The target is a DUF2147 domain-containing protein from Burkholderiales.

Target sequence: MKKTLVPLFFAAFSLLGFSYAYAQNLDTITGNWTTFDDGTNQPAAIVRISEKNGLFFGVITKLLDPKAPVNCDKCQDLRKGKPLVGMEILSGLKKTGDLYVGGYILDPDEGEIYKVEMRPTDGGNKLDVRGYVGIPLLGRTQIWNRER

Starting binder sequence: SPPPTEADRKEFERLVEEVLNGPNGVEALRRMAEIVGAAKTPEDLEFYALAAEGYLIRKGKEHVFQKFVDIVFMKRNPSEEDLEDALDAIRAA

Computed backbone of the complex, before any changes:
């Protein structure tokens, strides 16, 4: 009599197993991230971060603002006028402890290149993205959300 | 070009005070942006950043330091409207 707790215990074990496997995919910055517009704080793009030879880089895979330009019209390098989808905007990050440092990020709206540091937060579901000039003090942090 | 001097620090601090409380706040922001725009090295940028931050801390206004960073250090070629909006935001905080 009153054996309902045993079934709940097994269900809790199943949920913990699912959560554990899901959390293991969150221990790195690799994956798909939703970015946000600085001015409006609305979703702007999906960026896929990948690793090659210990360096992390990111490519825009989707644009989320239908009113925004689709080309990097304000870019000042070889990316000028190129489509944003497929563009590498993040490069050169190297993992140092829980921080990713030494990288560069393009702001495609203004065509500016900043130094960048990143840190996974919220158990890896969020990404602190600090773009800066010169030194990290002279920067601004954005938060990206991990996509599934 | 030569590194910034103590006289340059004092002038930059005077511009911060002008932005906070003076009659020529927009002009002071513009001059700060011009000074920073002429800086060629990370060390020179750090010099001006620390001058502004240190002054703001001494005035109990460290909470507006990020607004100075945004308009003076990070914004390229700020318009008159950008400077006016930044001034209003700094003084409202």
């Amino acid at each position: 009599m009153k054996k309902t707790l045993v079934p709940l215990f097994f269900a809790a074990f199943s949920l913990l197993g699912f959560s554990y496997a899901y959390a293991q995919n969150l221990d790195t910055i690799t994956g798909n991230w939703t970015t946000f517009d600085d001015g409006t704080n609305q979703p702007a793009a999906i960026v896929r971060i990948s690793e090659k030879n210990g360096l992390f880089f990111g490519v825009i895979t989707k644009l989320l603002d239908p009113k925004a330009p689709v080309n990097c019209d304000k870019c000042q390098d070889l990316r000028k006028g190129k489509p944003l989808v497929g563009m590498e905007i993040l490069s050169g990050l190297k993992k140092t402890g829980d921080l990713y440092v030494g990288g560069y990020i393009l702001d495609p709206d203004e065509g500016e290149i900043y130094k960048v540091e990143m840190r996974p937060t919220d158990g890896g579901n969020k990404l602190d993205v600090r773009g800066y000039v010169g030194i990290p003090l002279l920067g601004r942090t954005q938060i990206w959300n991990r996509e599934r | 070009s030569p590194p910034p001097t103590e006289a340059d620090r004092k002038e930059f601090e005077r511009l911060v005070e002008e932005v906070l409380n003076g009659p020529n706040g927009v002009e002071a922001l513009r001059r700060m942006a011009e000074i920073v725009g002429a800086a060629k090295t990370p060390e020179d940028l750090e010099f001006y950043a620390l001058a502004a931050e240190g002054y703001l801390i001494r005035k109990g206004k460290e909470h507006v330091f990020q607004k100075f960073v945004d308009i003076v250090f990070m914004k390229r070629n700020p318009s008159e409207e950008d400077l006016e909006d930044a001034l209003d935001a700094i003084r409202a905080a």

All structures and binding effects described here are computational predictions, and none was measured in an experiment.

## Variant 1: Met74→Lys

With the starting minibinder as the parent sequence, Met74→Lys in helix 4 makes the modelled interaction weaker. The methionine lies against target Tyr114, Leu138, Gly139 and Arg140, whereas the lysine variant cannot be placed reliably on the target. A positive charge is probably a poor match for a partly nonpolar site that already holds an arginine. Met74 stays.

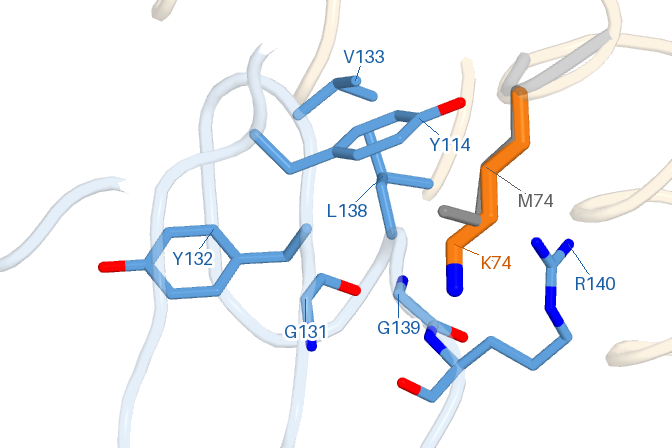
Met74→Lys, overlaid on the parent's pose near target Tyr114, Leu138 and Arg140, with the old side chain in gray, the new one in orange and target residues in blue. These views use one predicted model apiece and draw its polar contacts as dashes; the text counts only contacts that most of the models share.

## Variant 2: Ala49→Lys

Computed binding goes down with Ala49→Lys in binder helix 3. The alanine's methyl group rests against target Leu138, and with lysine there the complex has no dependable predicted arrangement. A long, charged side chain may not fit so close to the leucine, and the replacement is dropped.

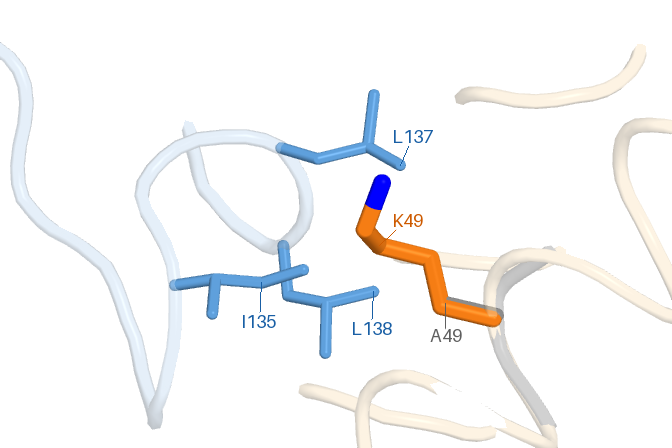
Ala49→Lys, overlaid on the parent's pose, with target Ile135, Leu137 and Leu138.

## Variant 3: Met74→Thr

Met74→Thr in the binder weakens the modelled interaction and is not kept. The binding geometry becomes uncertain, so no new contacts can be assigned. Threonine is uncharged, but it is short, polar and branched near the backbone, and likely cannot reproduce methionine's nonpolar reach toward target Tyr114 and Leu138.

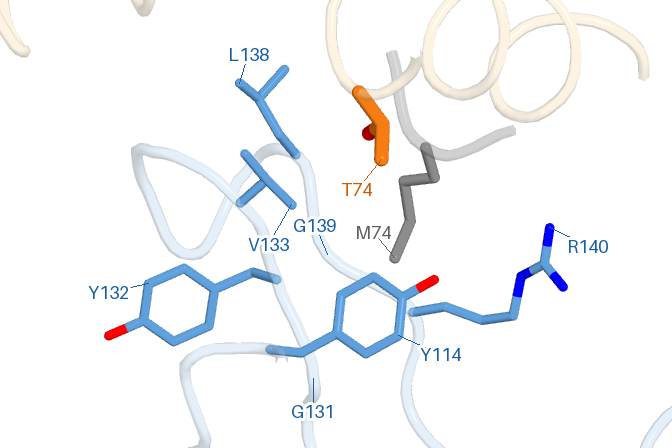
Met74→Thr beside target Tyr114, Leu138, Gly139 and Arg140.

## Variant 4: Met74→Arg

At the same binder position, Met74→Arg lowers computed binding. The methionine's contacts around target Tyr114 give way to a complex too uncertain to interpret. Arginine has the length that threonine lacks, but it would bring a positive charge close to target Arg140, a plausible cost. The parent sequence is unchanged.

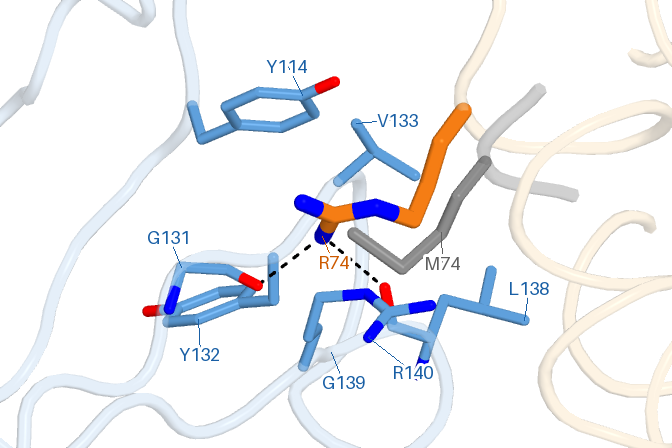
Met74→Arg with target Tyr114, Gly131, Leu138 and Arg140.

## Variant 5: Val69→Pro

The modelled interaction gets weaker with Val69→Pro in binder helix 4. Valine makes a nonpolar contact with target Leu138, while the proline variant has no well-defined placement. Proline lacks the backbone NH needed for helical hydrogen bonding, so it may distort a helix that supplies much of the interface. Val69 is retained.

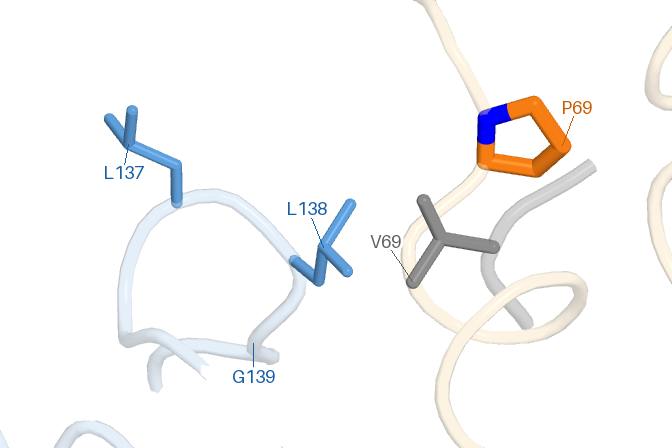
Val69→Pro next to target Leu137, Leu138 and Gly139.

## Variant 6: Ala49→Leu

Ala49→Leu in binder helix 3 sends computed binding down and is set aside. Alanine fits against target Leu138, but the leucine variant yields no trustworthy docked structure. Since nonpolar leucine and charged lysine both do worse here, size is the likelier shared problem.

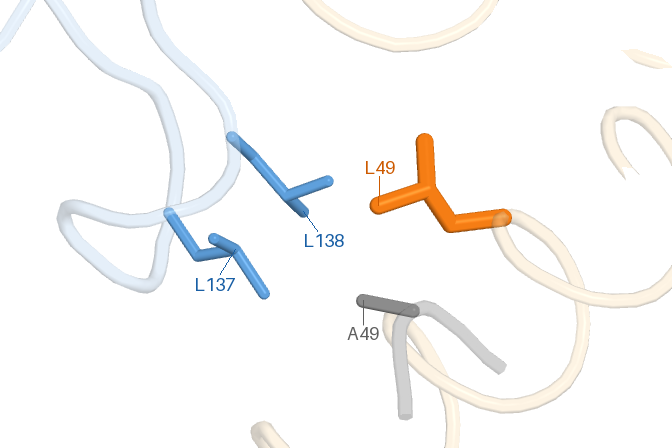
Ala49→Leu facing target Leu137 and Leu138.

## Variant 7: Glu53→Lys

With Glu53→Lys in binder helix 3, the modelled interaction gets much stronger. Both glutamate and lysine only graze target Leu137, so the direct contacts do not explain the gain. Reversing a charge on this acidic binder might improve longer-range electrostatics or steady the helix. This variant becomes the parent sequence.

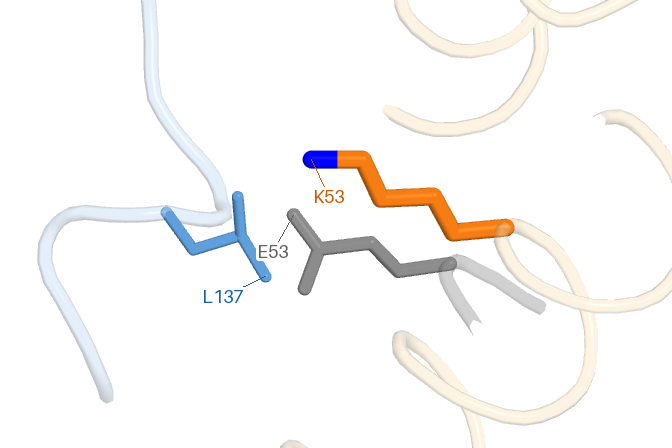
Glu53→Lys near target Leu137.

## Variant 8: Ala49→Gly

Computed binding goes up when Ala49→Gly is added to the parent sequence. Glycine keeps little of alanine's contact with target Leu138, but contacts appear elsewhere. Binder Pro42 meets target Gly134, binder Val69 meets target Gly139, and the backbone of binder Met74 forms a hydrogen bond with target Tyr114.

Glycine usually costs a helix some stability, but here removing the methyl group may let the two surfaces settle closer. That reading also fits the losses with lysine and leucine. Gly49 is carried forward with Lys53.

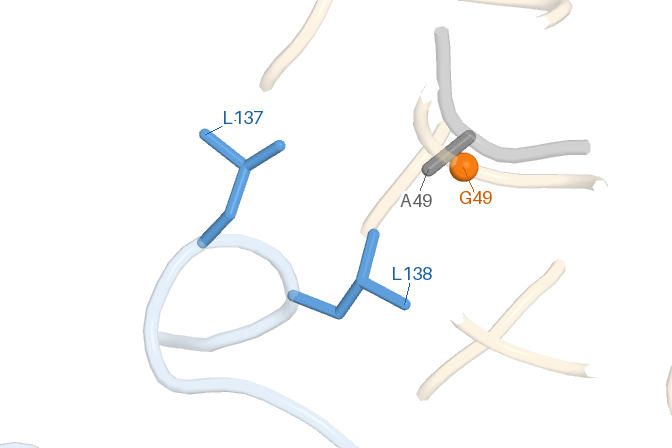
Ala49→Gly opposite target Leu137 and Leu138.

## Variant 9: Pro42→Asp

Pro42→Asp, near the start of binder helix 3, strengthens the modelled interaction. Aspartate preserves the contact that proline makes with target Gly134 and adds a salt bridge to Lys115 on a target strand. The new charge pair is the likely source of the gain, and an acidic residue also tends to suit the first turn of a helix. Asp42 joins Gly49 and Lys53 in the parent sequence.

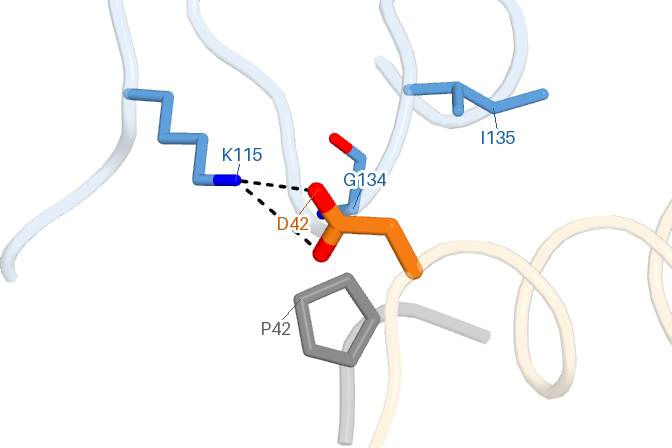
Pro42→Asp with target Lys115, Gly134 and Ile135.

## Variant 10: Glu46→Trp

Computed binding falls sharply with Glu46→Trp in binder helix 3. Both side chains lie against target Ile135, so the contacts leave the loss unexplained. The rigid indole may be too bulky for a close approach, or the negative charge may matter. A hydrophobic neighbour on the target does not guarantee that a large aromatic will help, and Glu46 stays.

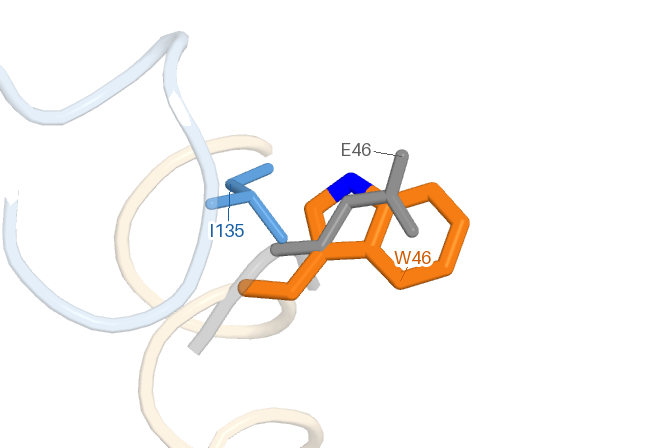
Glu46→Trp beside target Ile135.

## Variant 11: Phe65→Val

Phe65→Val in binder helix 4 gives a weaker modelled interaction. The phenyl ring reaches Leu137 in the target loop, whereas valine makes no lasting contact with the target. The shorter side chain apparently cannot span the gap, so the parent sequence keeps Phe65.

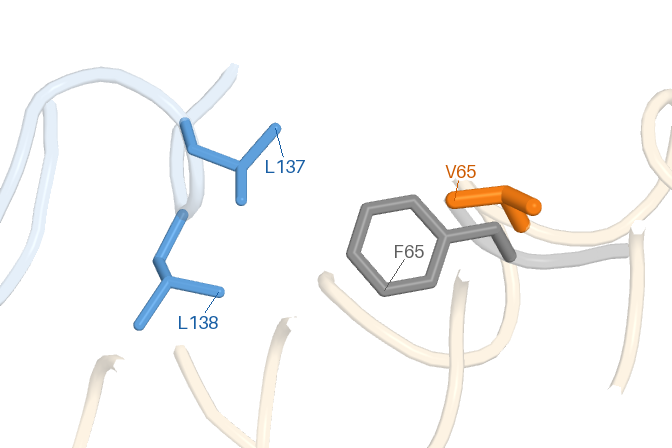
Phe65→Val near target Leu137 and Leu138.

## Variant 12: Gly49→Ser

The binder replacement Gly49→Ser brings computed binding down by a large margin. Serine sits against target Leu138, which glycine only brushes, and binder Met74 also gains a contact with that leucine. Added contacts therefore need not mean a better design. Even a small side chain may hold the surfaces apart, and a hydroxyl is costly to bury beside a leucine. Gly49 remains.

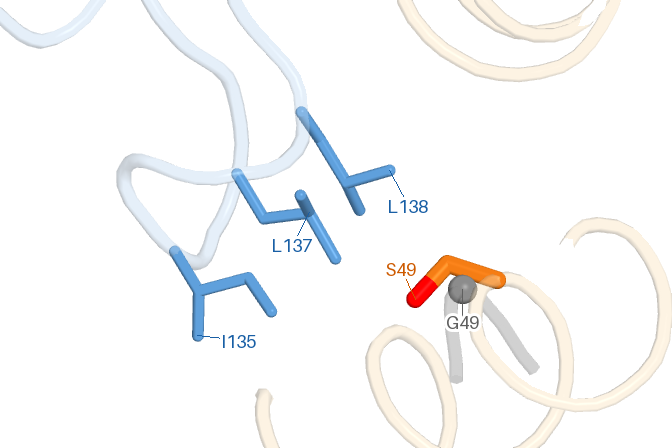
Gly49→Ser with target Ile135, Leu137 and Leu138.

## Variant 13: Arg76→Lys

Arg76→Lys, in the binder loop after helix 4, leaves the modelled interaction essentially unchanged. Arginine both touches target Glu112 and forms a salt bridge with it, while lysine keeps the contact without the bridge. A long, positive side chain near this glutamate may be enough, whatever its exact geometry. With no clear gain, Arg76 is kept.

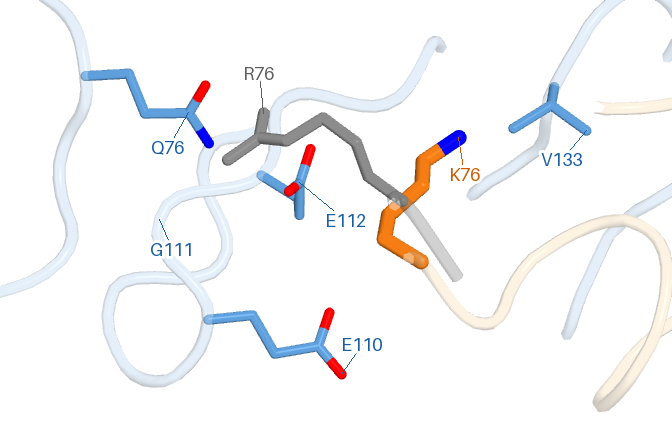
Arg76→Lys on the binder, near target Gln76, Glu110 and Glu112.

## Variant 14: Phe73→Gly

Computed binding goes down with Phe73→Gly in binder helix 4. The ring's contact with target Leu138 disappears, and glycine only skims target Val133. Binder Asp42 loses its salt bridge to target Lys115 and its contact with target Gly134, and the backbone hydrogen bond from binder Met74 to target Tyr114 is also lost.

In exchange, binder Asp42 and Leu45 meet target Ile135, and Leu45 also reaches target Leu138. The pattern suggests that the binder shifts when the ring is no longer there to brace it. Phe73 is retained.

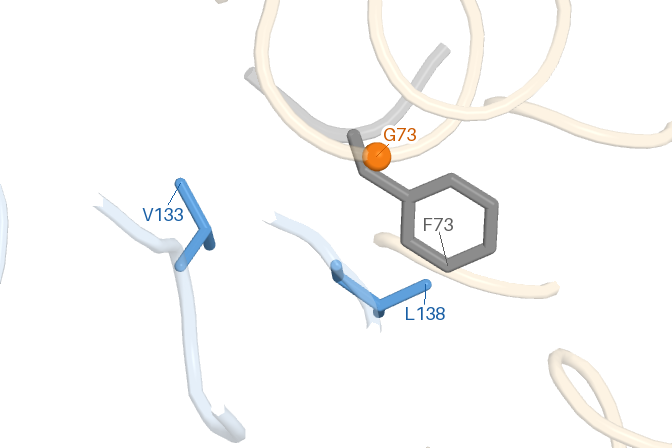
Phe73→Gly beside target Val133 and Leu138.

## Variant 15: Met74→Arg

Met74→Arg, now in the parent sequence carrying Asp42, Gly49 and Lys53, again makes the modelled interaction weaker. This time the contacts can be read. Arginine lies against target Tyr114, Gly139 and Arg140, as methionine does, and adds a hydrogen bond to the backbone of target Gly131. Binder Leu50 also picks up target Leu137.

However, the backbone hydrogen bond to target Tyr114 is gone, and the new positive charge sits close to target Arg140. Repulsion and the lost bond probably outweigh the gains. Together with the lysine and threonine results, this points to a preference for a long, nonpolar side chain, and Met74 stays.

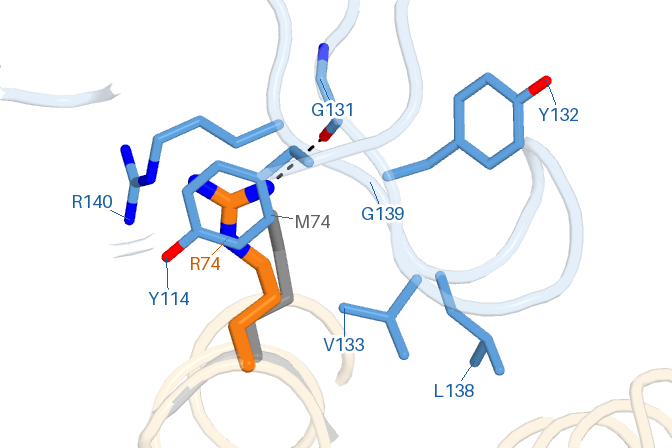
Met74→Arg among target Tyr114, Gly131, Gly139 and Arg140.

## Variant 16: Gln66→Arg

Gln66→Arg in binder helix 4 reduces computed binding. Glutamine forms a hydrogen bond with the backbone of target Gly139, but arginine finds no stable partner on the target, and binder Met74 loses touch with target Arg140. Arginine may be too long for that hydrogen bond and poorly suited to a positively charged neighbourhood. The replacement is not adopted.

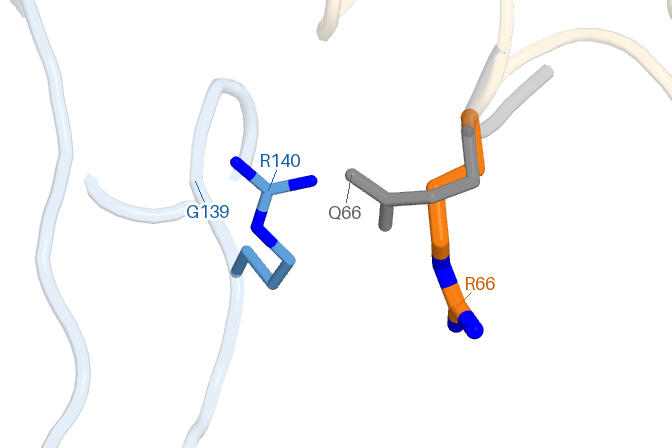
Gln66→Arg near target Gly139 and Arg140.

## Variant 17: Phe65→Ile

The modelled interaction gets much weaker with Phe65→Ile in binder helix 4. Like valine, isoleucine fails to maintain the ring's contact with target Leu137, which suggests that hydrophobicity is not enough without phenylalanine's reach and shape. The contacts do not show why isoleucine costs more than valine. The parent sequence stands.

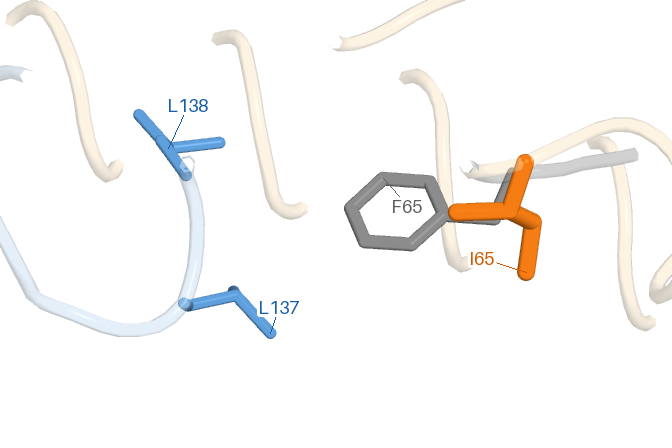
Phe65→Ile next to target Leu137 and Leu138.

## Final design

The best design in the series is variant 9, which differs from the start by Pro42→Asp + Ala49→Gly + Glu53→Lys. Its modelled interaction is much stronger than that of the starting binder, and its interface is predicted with confidence.

Final binder sequence: SPPPTEADRKEFERLVEEVLNGPNGVEALRRMAEIVGAAKTDEDLEFYGLAAKGYLIRKGKEHVFQKFVDIVFMKRNPSEEDLEDALDAIRAA

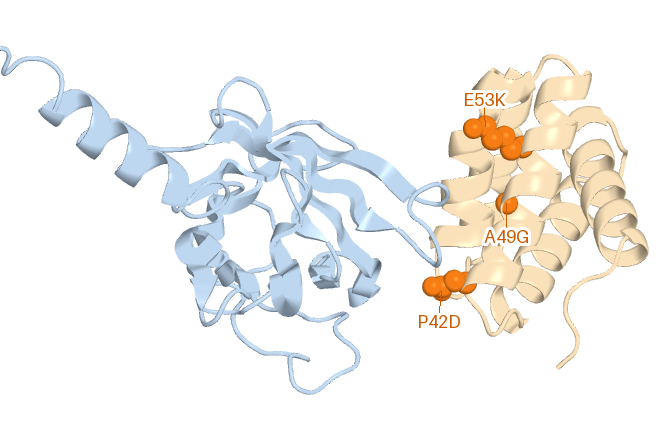
The whole final complex, with the target in pale blue, the binder in pale orange and the side chains that differ from the start as orange spheres.

## What the predictions favor

The predictions favor two binder helices fitted closely around the target loop that carries Gly134, Ile135, Leu137 and Leu138. On binder helix 4, Phe65 covers target Leu137, while Val69 and Phe73 cover target Leu138. Both aromatic rings outperform the smaller residues tried. Binder position 74 does best with long, nonpolar methionine, which meets target Tyr114, Gly139 and Arg140. On binder helix 3, position 49 does best with no side chain, and Leu45 and Glu46 contact target Gly134 and Ile135, respectively. Binder Lys53 rests against target Leu137 in the final model and is strongly preferred to glutamate, though the reason is uncertain.

Polar pairs surround this core. An acidic residue at binder position 42 is favored opposite target Lys115, and glutamine at binder position 66 reaches the backbone of target Gly139. Binder position 76 accepts arginine or lysine beside target Glu112. Binder Asp70 and Lys75 form salt bridges with target Arg140 and Glu110, respectively, although no variant tests their contribution.

In the binder, the predictions argue against adding bulk at position 49, tryptophan at 46, proline at 69, and trimming the rings at 65 or 73. They also disfavor short, polar threonine at 74, and a positive charge at 66 or 74, near the target's Arg140.